The target is the dUMP-forming dCTP deaminase, an enzyme of pyrimidine nucleotide metabolism. Its site consists of short strands and their adjoining loops, bordered by a leucine-bearing helix. Every structure and every statement about binding below rests on computation, not experiment.

Target sequence: MLLSDRDLRAEISSGRLGIDPFDDTLVQPSSIDVRLDCLFRVFNNTRYTHIDPAKQQDELTSLVQPVDGEPFVLHPGEFVLGSTLELFTLPDNLAGRLEGKSSLGRLGLLTHSTAGFIDPGFSGHITLELSNVANLPITLWPGMKIGQLCMLRLTSPSEHPYGSSRAGSKYQGQRGPTPSRSYQNFIRST

Starting design, an 86-residue helical minibinder: MSEEERAKIRAMEAFIEGVMEAYGELDPEDEFDLVRIGAANFIAKELLVRARGADEETRRRARRYAREMKRLFGRFMEARERLARR

Structure prediction before any mutation:
Amino acid sequence: MLLSDRDLRAEISSGRLGIDPFDDTLVQPSSIDVRLDCLFRVFNNTRYTHIDPAKQQDELTSLVQPVDGEPFVLHPGEFVLGSTLELFTLPDNLAGRLEGKSSLGRLGLLTHSTAGFIDPGFSGHITLELSNVANLPITLWPGMKIGQLCMLRLTSPSEHPYGSSRAGSKYQGQRGPTPSRSYQNFIRST
Amino acid sequence: MSEEERAKIRAMEAFIEGVMEAYGELDPEDEFDLVRIGAANFIAKELLVRARGADEETRRRARRYAREMKRLFGRFMEARERLARR
């Protein structure tokens, strides 16, 4: 079931849903707005001819932070990883879904979470996939509202919440925009 | 200067002018408008660089755009900060 503003406030005030920092003005009727952090991860195309999800490509990305008061400029056709300002901690009976803001989508900014759903038990900043599909630069300002998080109550708690030993949790406790760890899906068992 | 470069300059100028014309309607609390005026200010600075090889009229316009966008963006951000303190 989708949580309303009343449900969101109840989960936050009880400590079951962690949001740090929390700003009550960001709570919407059926979601909570999320803000953009100051760290970005850009792809370094000069080192690789292609992206291979089965390989660890350590020099594929670099971490970038704009100077205070300056935006990160996302040029036409560019793709960058961002991160939410807020640290989220989900209980075992809530899943999250990150959505973009429609007004920003009209500028040609596509915003997705890396996982689609934010799994129950997840704790960390959410990595944002940011693409400019317009023909002009888009300025991204640290602290701006970049998306919204919808919370979904499960009919029962997850048997294997994110971060448990059986979950295969690659991104638990992540800080800043985290590069892909897809190569771990291809490591042979020993 | 190539036809492609002239077309790019004209597109940059058109974007800047559109934002300048719309300035009175921009909402300092709206992220859409923040991104638009921020982009216009960035593009106006880029236009100074691109116009170096252009004729004097184009260079003069580039300087005017950069000054005006710096002023308008500054006013927009000041208003945004003031509203955030409420």

The site runs along target residues N135 to K145, with V73 and H75 on one side and the helical S103, L104 and L107 on another. The binder meets it mainly through its second helix, from E31 to I43, joined by F15 of the first helix and F73 of the third. All mutations are in the binder, and each candidate is built on and compared with the baseline, the best design up to that point.

Candidate 1 carries E31W, replacing a glutamate that lies against target M144 and K145 and hydrogen-bonds to the K145 backbone. Once E31W is introduced, the predicted interaction weakens. The variant cannot be placed reliably, so its contacts are unknown, but the indole may be too bulky for this loop. E31 is retained.

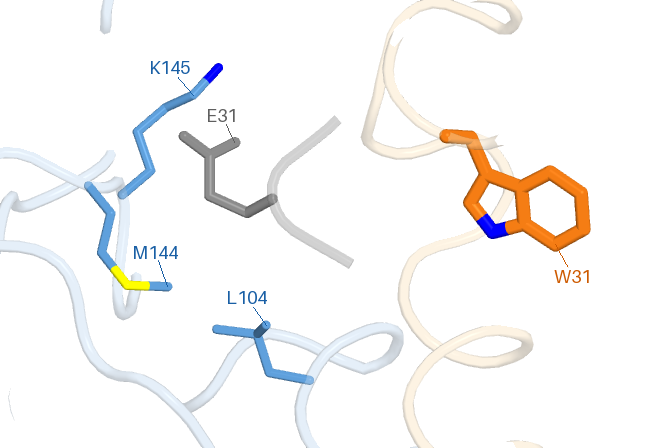
E31W overlaid on the baseline pose, with the old side chain in gray, the new one in orange and target L104, M144 and K145 in blue. Here and below, any dashes link polar atoms that lie close in one sampled model; the description keeps to bonds found in a majority of the models.

Candidate 2 carries F42Y, adding a hydroxyl to a ring that rests on target V73, H75 and P137. The resulting complex is predicted to be about as tight as the baseline's. Tyrosine touches the same residues, suggesting that the ring supplies the useful contact. The baseline is unchanged.

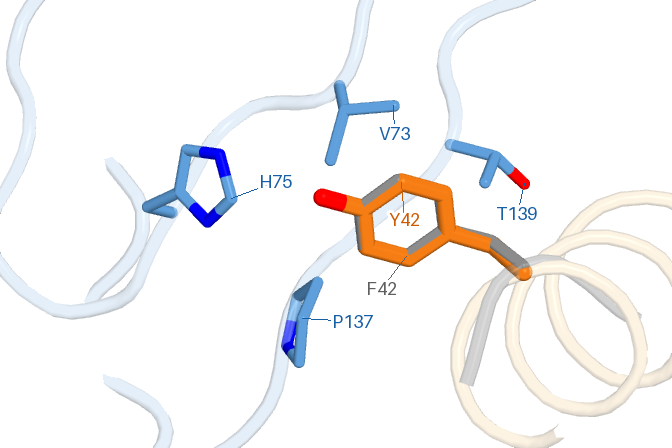
F42Y beside target V73, H75, P137 and T139.

Candidate 3 combines A11M+F32D+F42Y. In the baseline, A11 has no persistent target contact, F32 lies on target S103 and L107, and F42 covers target V73, H75 and P137. With these mutations applied, predicted binding is greatly enhanced. M11 reaches from the first helix to target N135 and L136, D32 hydrogen-bonds to target S103, and Y42 keeps the ring's contacts. Binder K8 also gains a hydrogen bond to the target N135 backbone, and binder I43 now meets target L136. Broader engagement of this loop and the new polar contact may both help, although no single mutation can be credited. This candidate becomes the baseline.

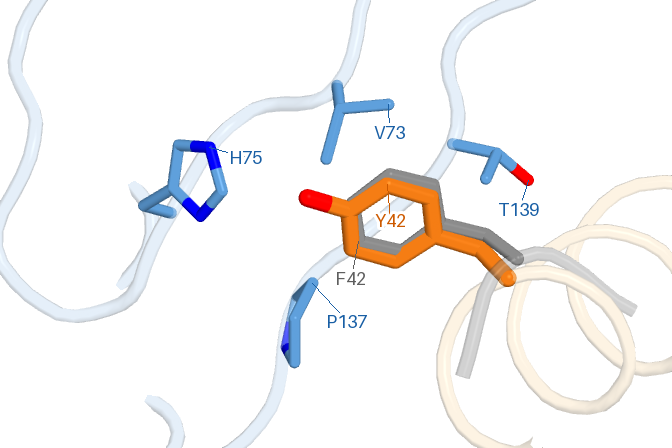
The F42Y mutation of candidate 3, with target V73, H75, P137 and T139.

Candidate 4 combines D32L+L34M+G38T. D32 hydrogen-bonds to target S103, L34 rests on target W141, and G38 only grazes target T139 and W141. Once these mutations are introduced, the modelled interaction weakens sharply, and no dependable binding arrangement emerges. Leucine cannot form the aspartate's hydrogen bond, and a branched threonine may crowd the space over the glycine, but these effects are not separated. The set is discarded.

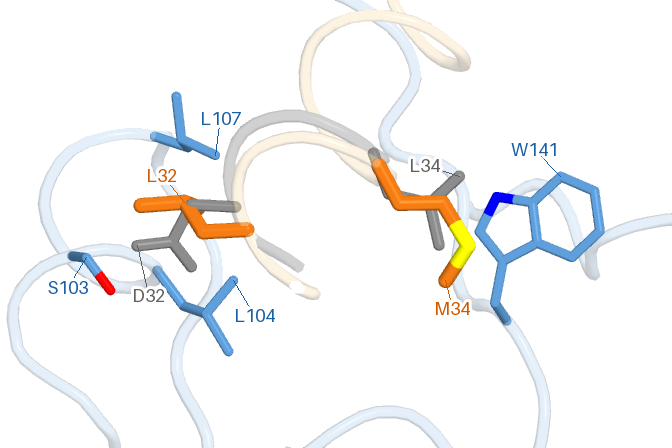
D32L and L34M near target S103, L104, L107 and W141.

Candidate 5 carries G38D alone, at the glycine that skims target T139 and W141. This complex is expected to be far looser than the baseline's, and its geometry is uncertain. The helix probably passes too close to the target here to admit a side chain, especially a charged one that would have to shed water. G38 stays.

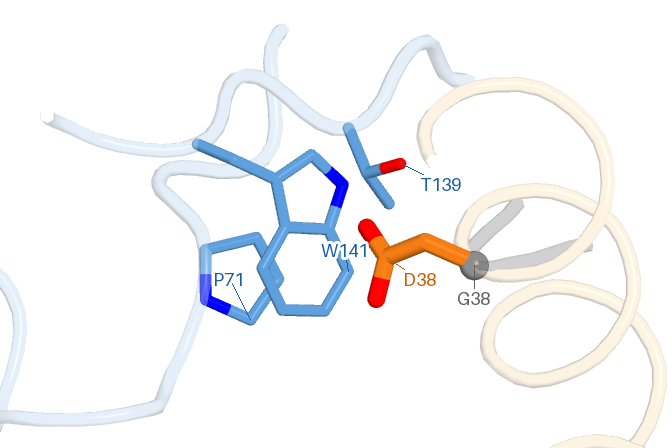
G38D overlaid on the baseline pose, with target P71, T139 and W141.

Candidate 6 combines M11A+D32E+A39N. M11 contacts target N135 and L136, D32 hydrogen-bonds to target S103, and the A39 backbone hydrogen-bonds to target T139. With this set applied, computed binding is reduced. E32 touches target S103 and L107 and forms a salt bridge with target R106, while N39 adds hydrogen bonds to target T139 and the P137 backbone. However, A11 makes no lasting contact, binder K8 loses its bond to target N135, and binder V35 loses its hold on target T139 and M144. These losses plausibly outweigh the added polar contacts, and the baseline stands.

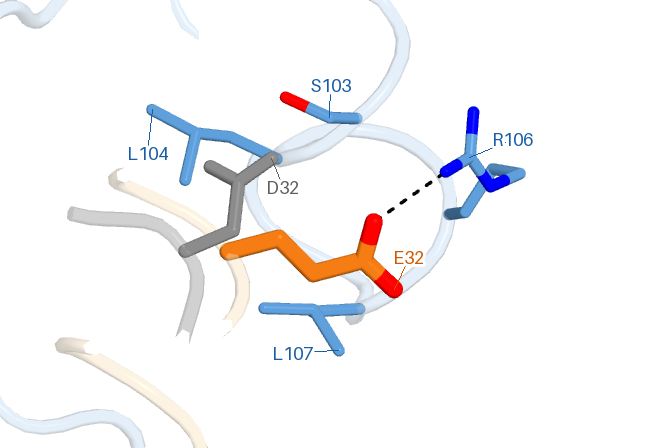
D32E with target S103, L104, R106 and L107.

Candidate 7 carries A39S, at an alanine that bonds to target T139 through its backbone alone. Once A39S is introduced, the predicted interaction strengthens greatly. Serine keeps that bond and adds side-chain hydrogen bonds to both the backbone and the side chain of target T139, although binder E31 loses its bond to the target K145 backbone. A hydroxyl appears small enough to fit against the strand while satisfying its polar groups. A39S joins the baseline.

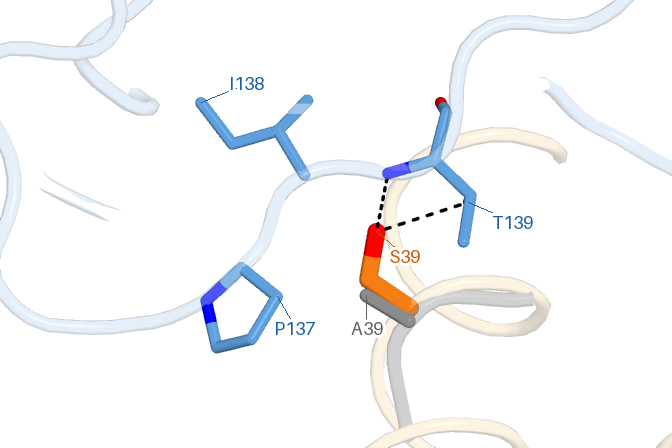
A39S against target P137, I138 and T139.

Candidate 8 carries E31D, shortening a glutamate that now simply leans on target M144 and K145. The complex bearing E31D is predicted to be tighter than the baseline's. Aspartate stays against target M144 and restores the hydrogen bond to the K145 backbone, probably because the shorter chain positions its carboxylate better and has less flexibility to lose. E31D is carried forward.

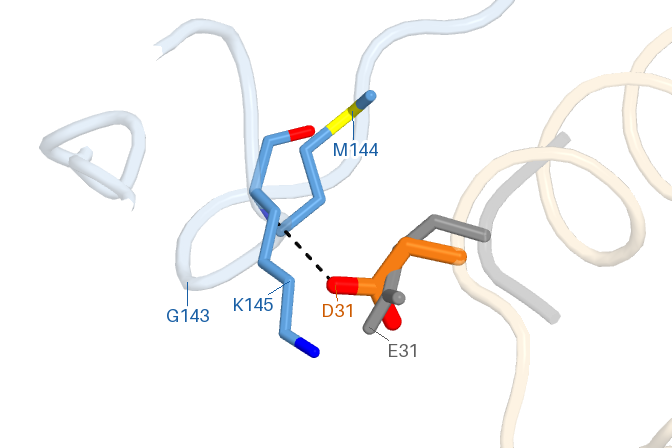
E31D beside target G143, M144 and K145.

Candidate 9 combines D31F+D32L+R36K. D31 engages target M144 and K145, D32 now forms a salt bridge with target K101 besides its bond to S103, and R36 lies along target L107. With these mutations applied, modelled binding is severely reduced. The binder shifts, none of the new side chains holds a stable contact, and binder V35 and Y42 part from target L104 and T139, respectively. Exchanging both carboxylates for hydrophobic groups may unseat this end of the helix, though R36K could also contribute. None is kept.

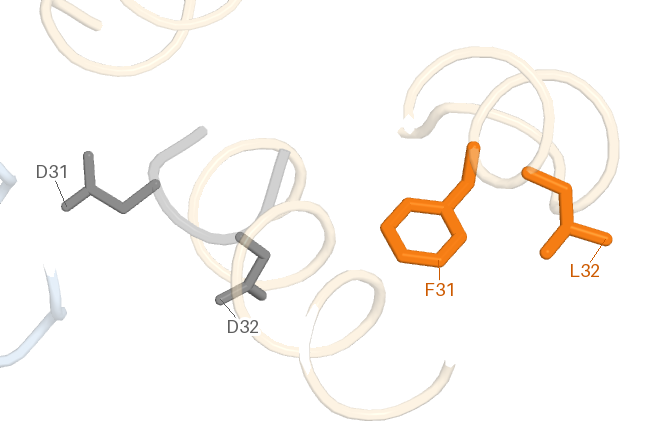
D31F and D32L, with the baseline binder overlaid on the candidate's pose.

Candidate 10 carries M11Y, at the methionine lying against target N135 and L136. Once M11Y is introduced, the predicted interaction persists essentially unaltered. Tyrosine covers the same residues, which suggests that this spot demands no exact shape. M11 remains.

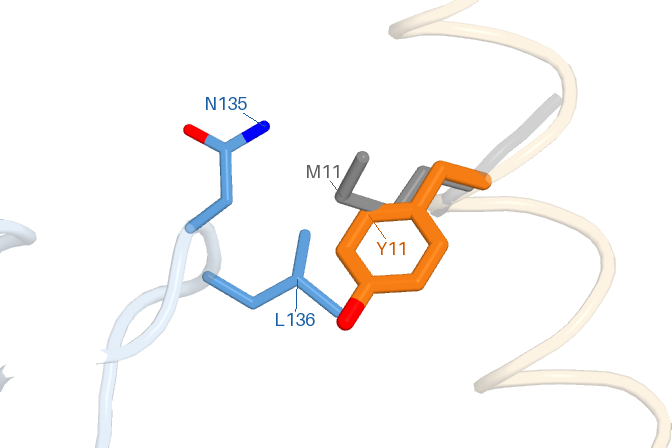
M11Y with target N135 and L136.

Candidate 11 carries V35F, enlarging a valine seated against target L104 and M144. This complex is expected to be looser than the baseline's. Phenylalanine keeps both partners and also reaches target L107, L109 and I138, so the contacts alone do not explain the result. The ring may overfill a hydrophobic recess that valine fits without strain. V35 is retained.

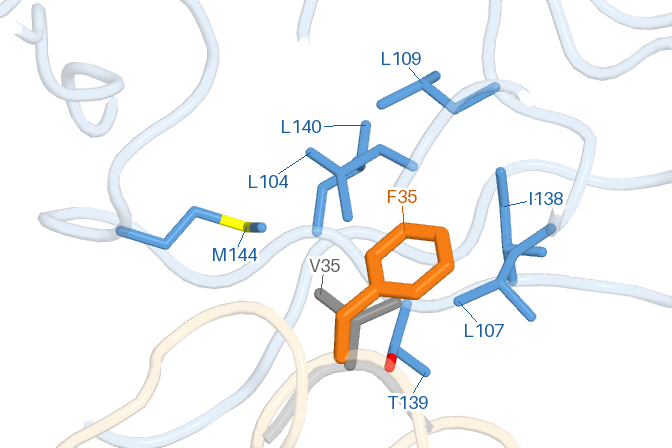
V35F among target L104, L107, L109, I138, T139, L140 and M144.

Candidate 12 combines D32F+Y42F+I43L. D32 pairs with target K101 and S103, Y42 covers target V73, H75, P137 and T139, and I43 sits on target L136 and P137. With this set applied, predicted binding is reduced. F32 trades the polar bonds for packing against target S103, L104 and L107, F42 no longer touches target H75, and L43 keeps the isoleucine's partners. Because the two rings were equivalent at position 42 in candidate 2, the cost may lie at position 32 or 43, but neither is isolated. The baseline is unchanged.

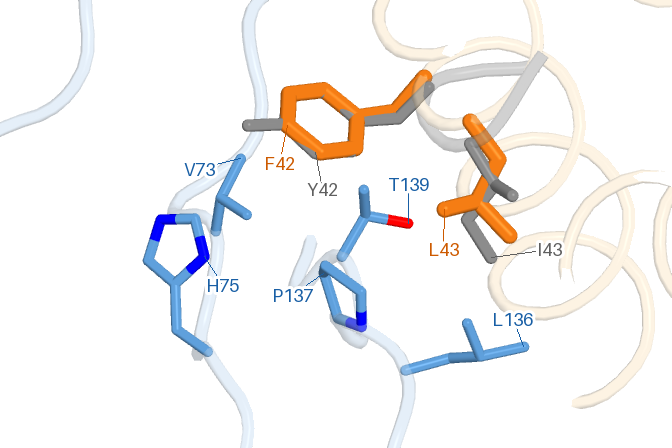
Y42F and I43L with target V73, H75, L136, P137 and T139.

Candidate 13 combines K8T+M11Y+G38L. K8 hydrogen-bonds to the target N135 backbone, M11 contacts target N135 and L136, and G38 brushes target T139 and W141. Once these mutations are introduced, the computed interaction weakens drastically, leaving no trustworthy placement. Since M11Y alone is neutral and G38D alone is very costly, crowding by L38 is the likeliest cause, though K8T may add to it. The set is dropped.

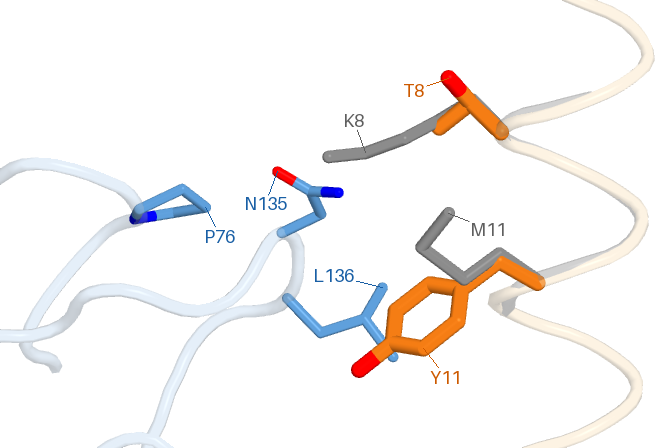
M11Y and K8T overlaid on the baseline pose, with target P76, N135 and L136.

Candidate 14 carries F73M, in the binder's third helix, where phenylalanine leans on target W141. The modelled complex is about as tight as the baseline's. Methionine also meets target W141, and the binder V35 backbone regains a hydrogen bond to target T139. A flexible nonpolar chain seems to cover the indole as well as a ring does. The baseline keeps F73.

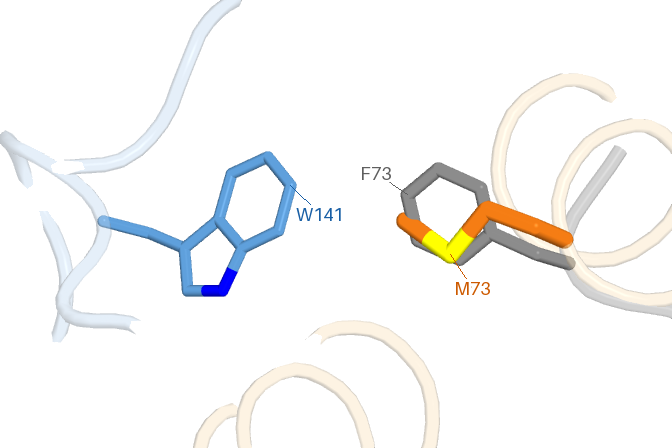
F73M next to target W141.

Candidate 15 carries M11S, placing a small polar residue where methionine touches target N135 and L136. With M11S applied, binding is predicted to be roughly maintained. Serine hydrogen-bonds to target N135, which may offset the lost packing. The mutation is not adopted.

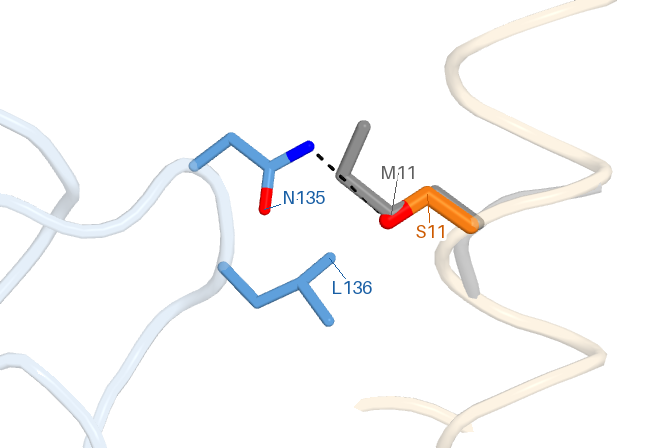
M11S with target N135 and L136.

Candidate 16 carries D32Y, replacing the aspartate that forms a salt bridge with target K101 and a hydrogen bond with S103. Once D32Y is introduced, the predicted interaction remains about the same. Tyrosine instead lies against target S103 and L107, so packing can apparently substitute for the charge pair. D32 stays.

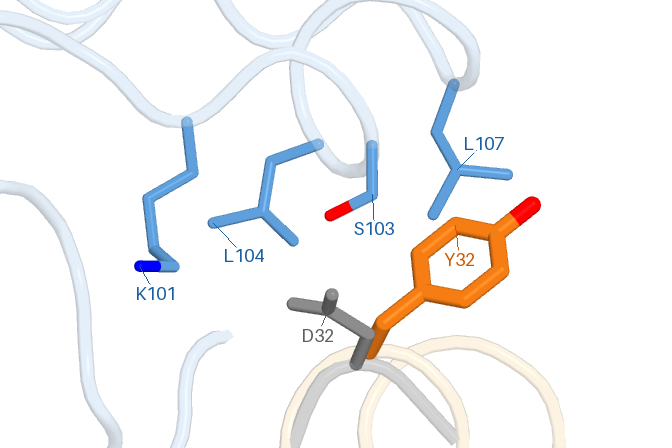
D32Y near target K101, S103, L104 and L107.

Candidate 17 carries I43P, at the isoleucine resting on target L136 and P137. The complex bearing I43P is expected to be far looser than the baseline's, and the binder cannot be positioned with confidence. Proline lacks the amide hydrogen needed within a helix, so it probably distorts the main binding helix as well as altering the packing. I43 is retained.

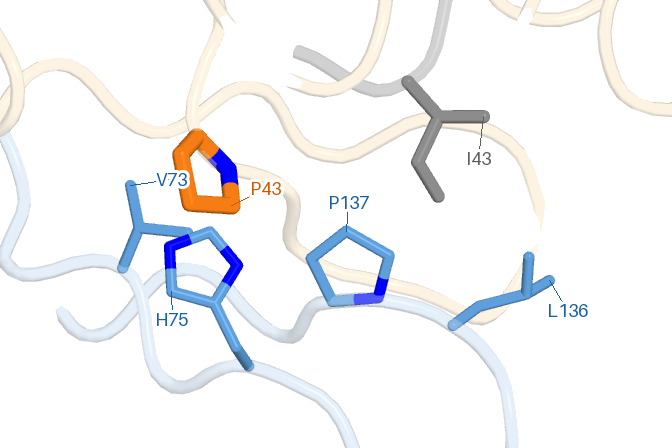
I43P overlaid on the baseline pose, with target V73, H75, L136 and P137.

The best design overall is candidate 8, which differs from the start by A11M+E31D+F32D+A39S+F42Y. It is predicted to bind far better than the starting design, and its interface is modelled with confidence.

Final sequence: MSEEERAKIRMMEAFIEGVMEAYGELDPEDDDDLVRIGSANYIAKELLVRARGADEETRRRARRYAREMKRLFGRFMEARERLARR

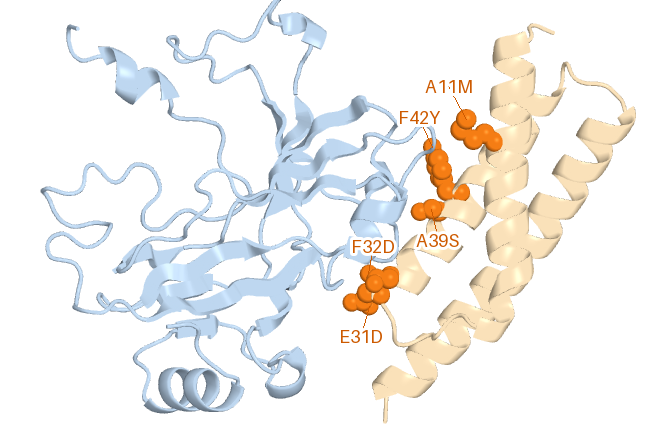
The whole final complex, with the target in pale blue, the binder in pale orange and the side chains that differ from the start as orange spheres.

The predictions favor a binder whose second helix lies close along the target strand at T139, with glycine at binder position 38 and a small hydrogen-bonding serine at 39. They prefer aspartate to glutamate at 31, facing the target K145 backbone, and a compact valine at 35, against target L104 and M144. Position 32 accepts either aspartate, paired with target K101 and S103, or tyrosine, packed against target S103 and L107. An aromatic ring at 42 and isoleucine at 43 cover the surface around target P137.

The flanks appear more permissive: methionine, tyrosine or serine serves at binder position 11, and phenylalanine or methionine at 73. Binder K8, F15, L34 and R36 contact target N135, L136, W141 and L107, respectively, but none is varied alone. The predictions argue against larger residues at 38, bulky aromatics at 31 or 35, proline at 43, and probably against making 31 and 32 hydrophobic together. At this site, they appear to reward a close fit and well-placed hydrogen bonds more than added bulk.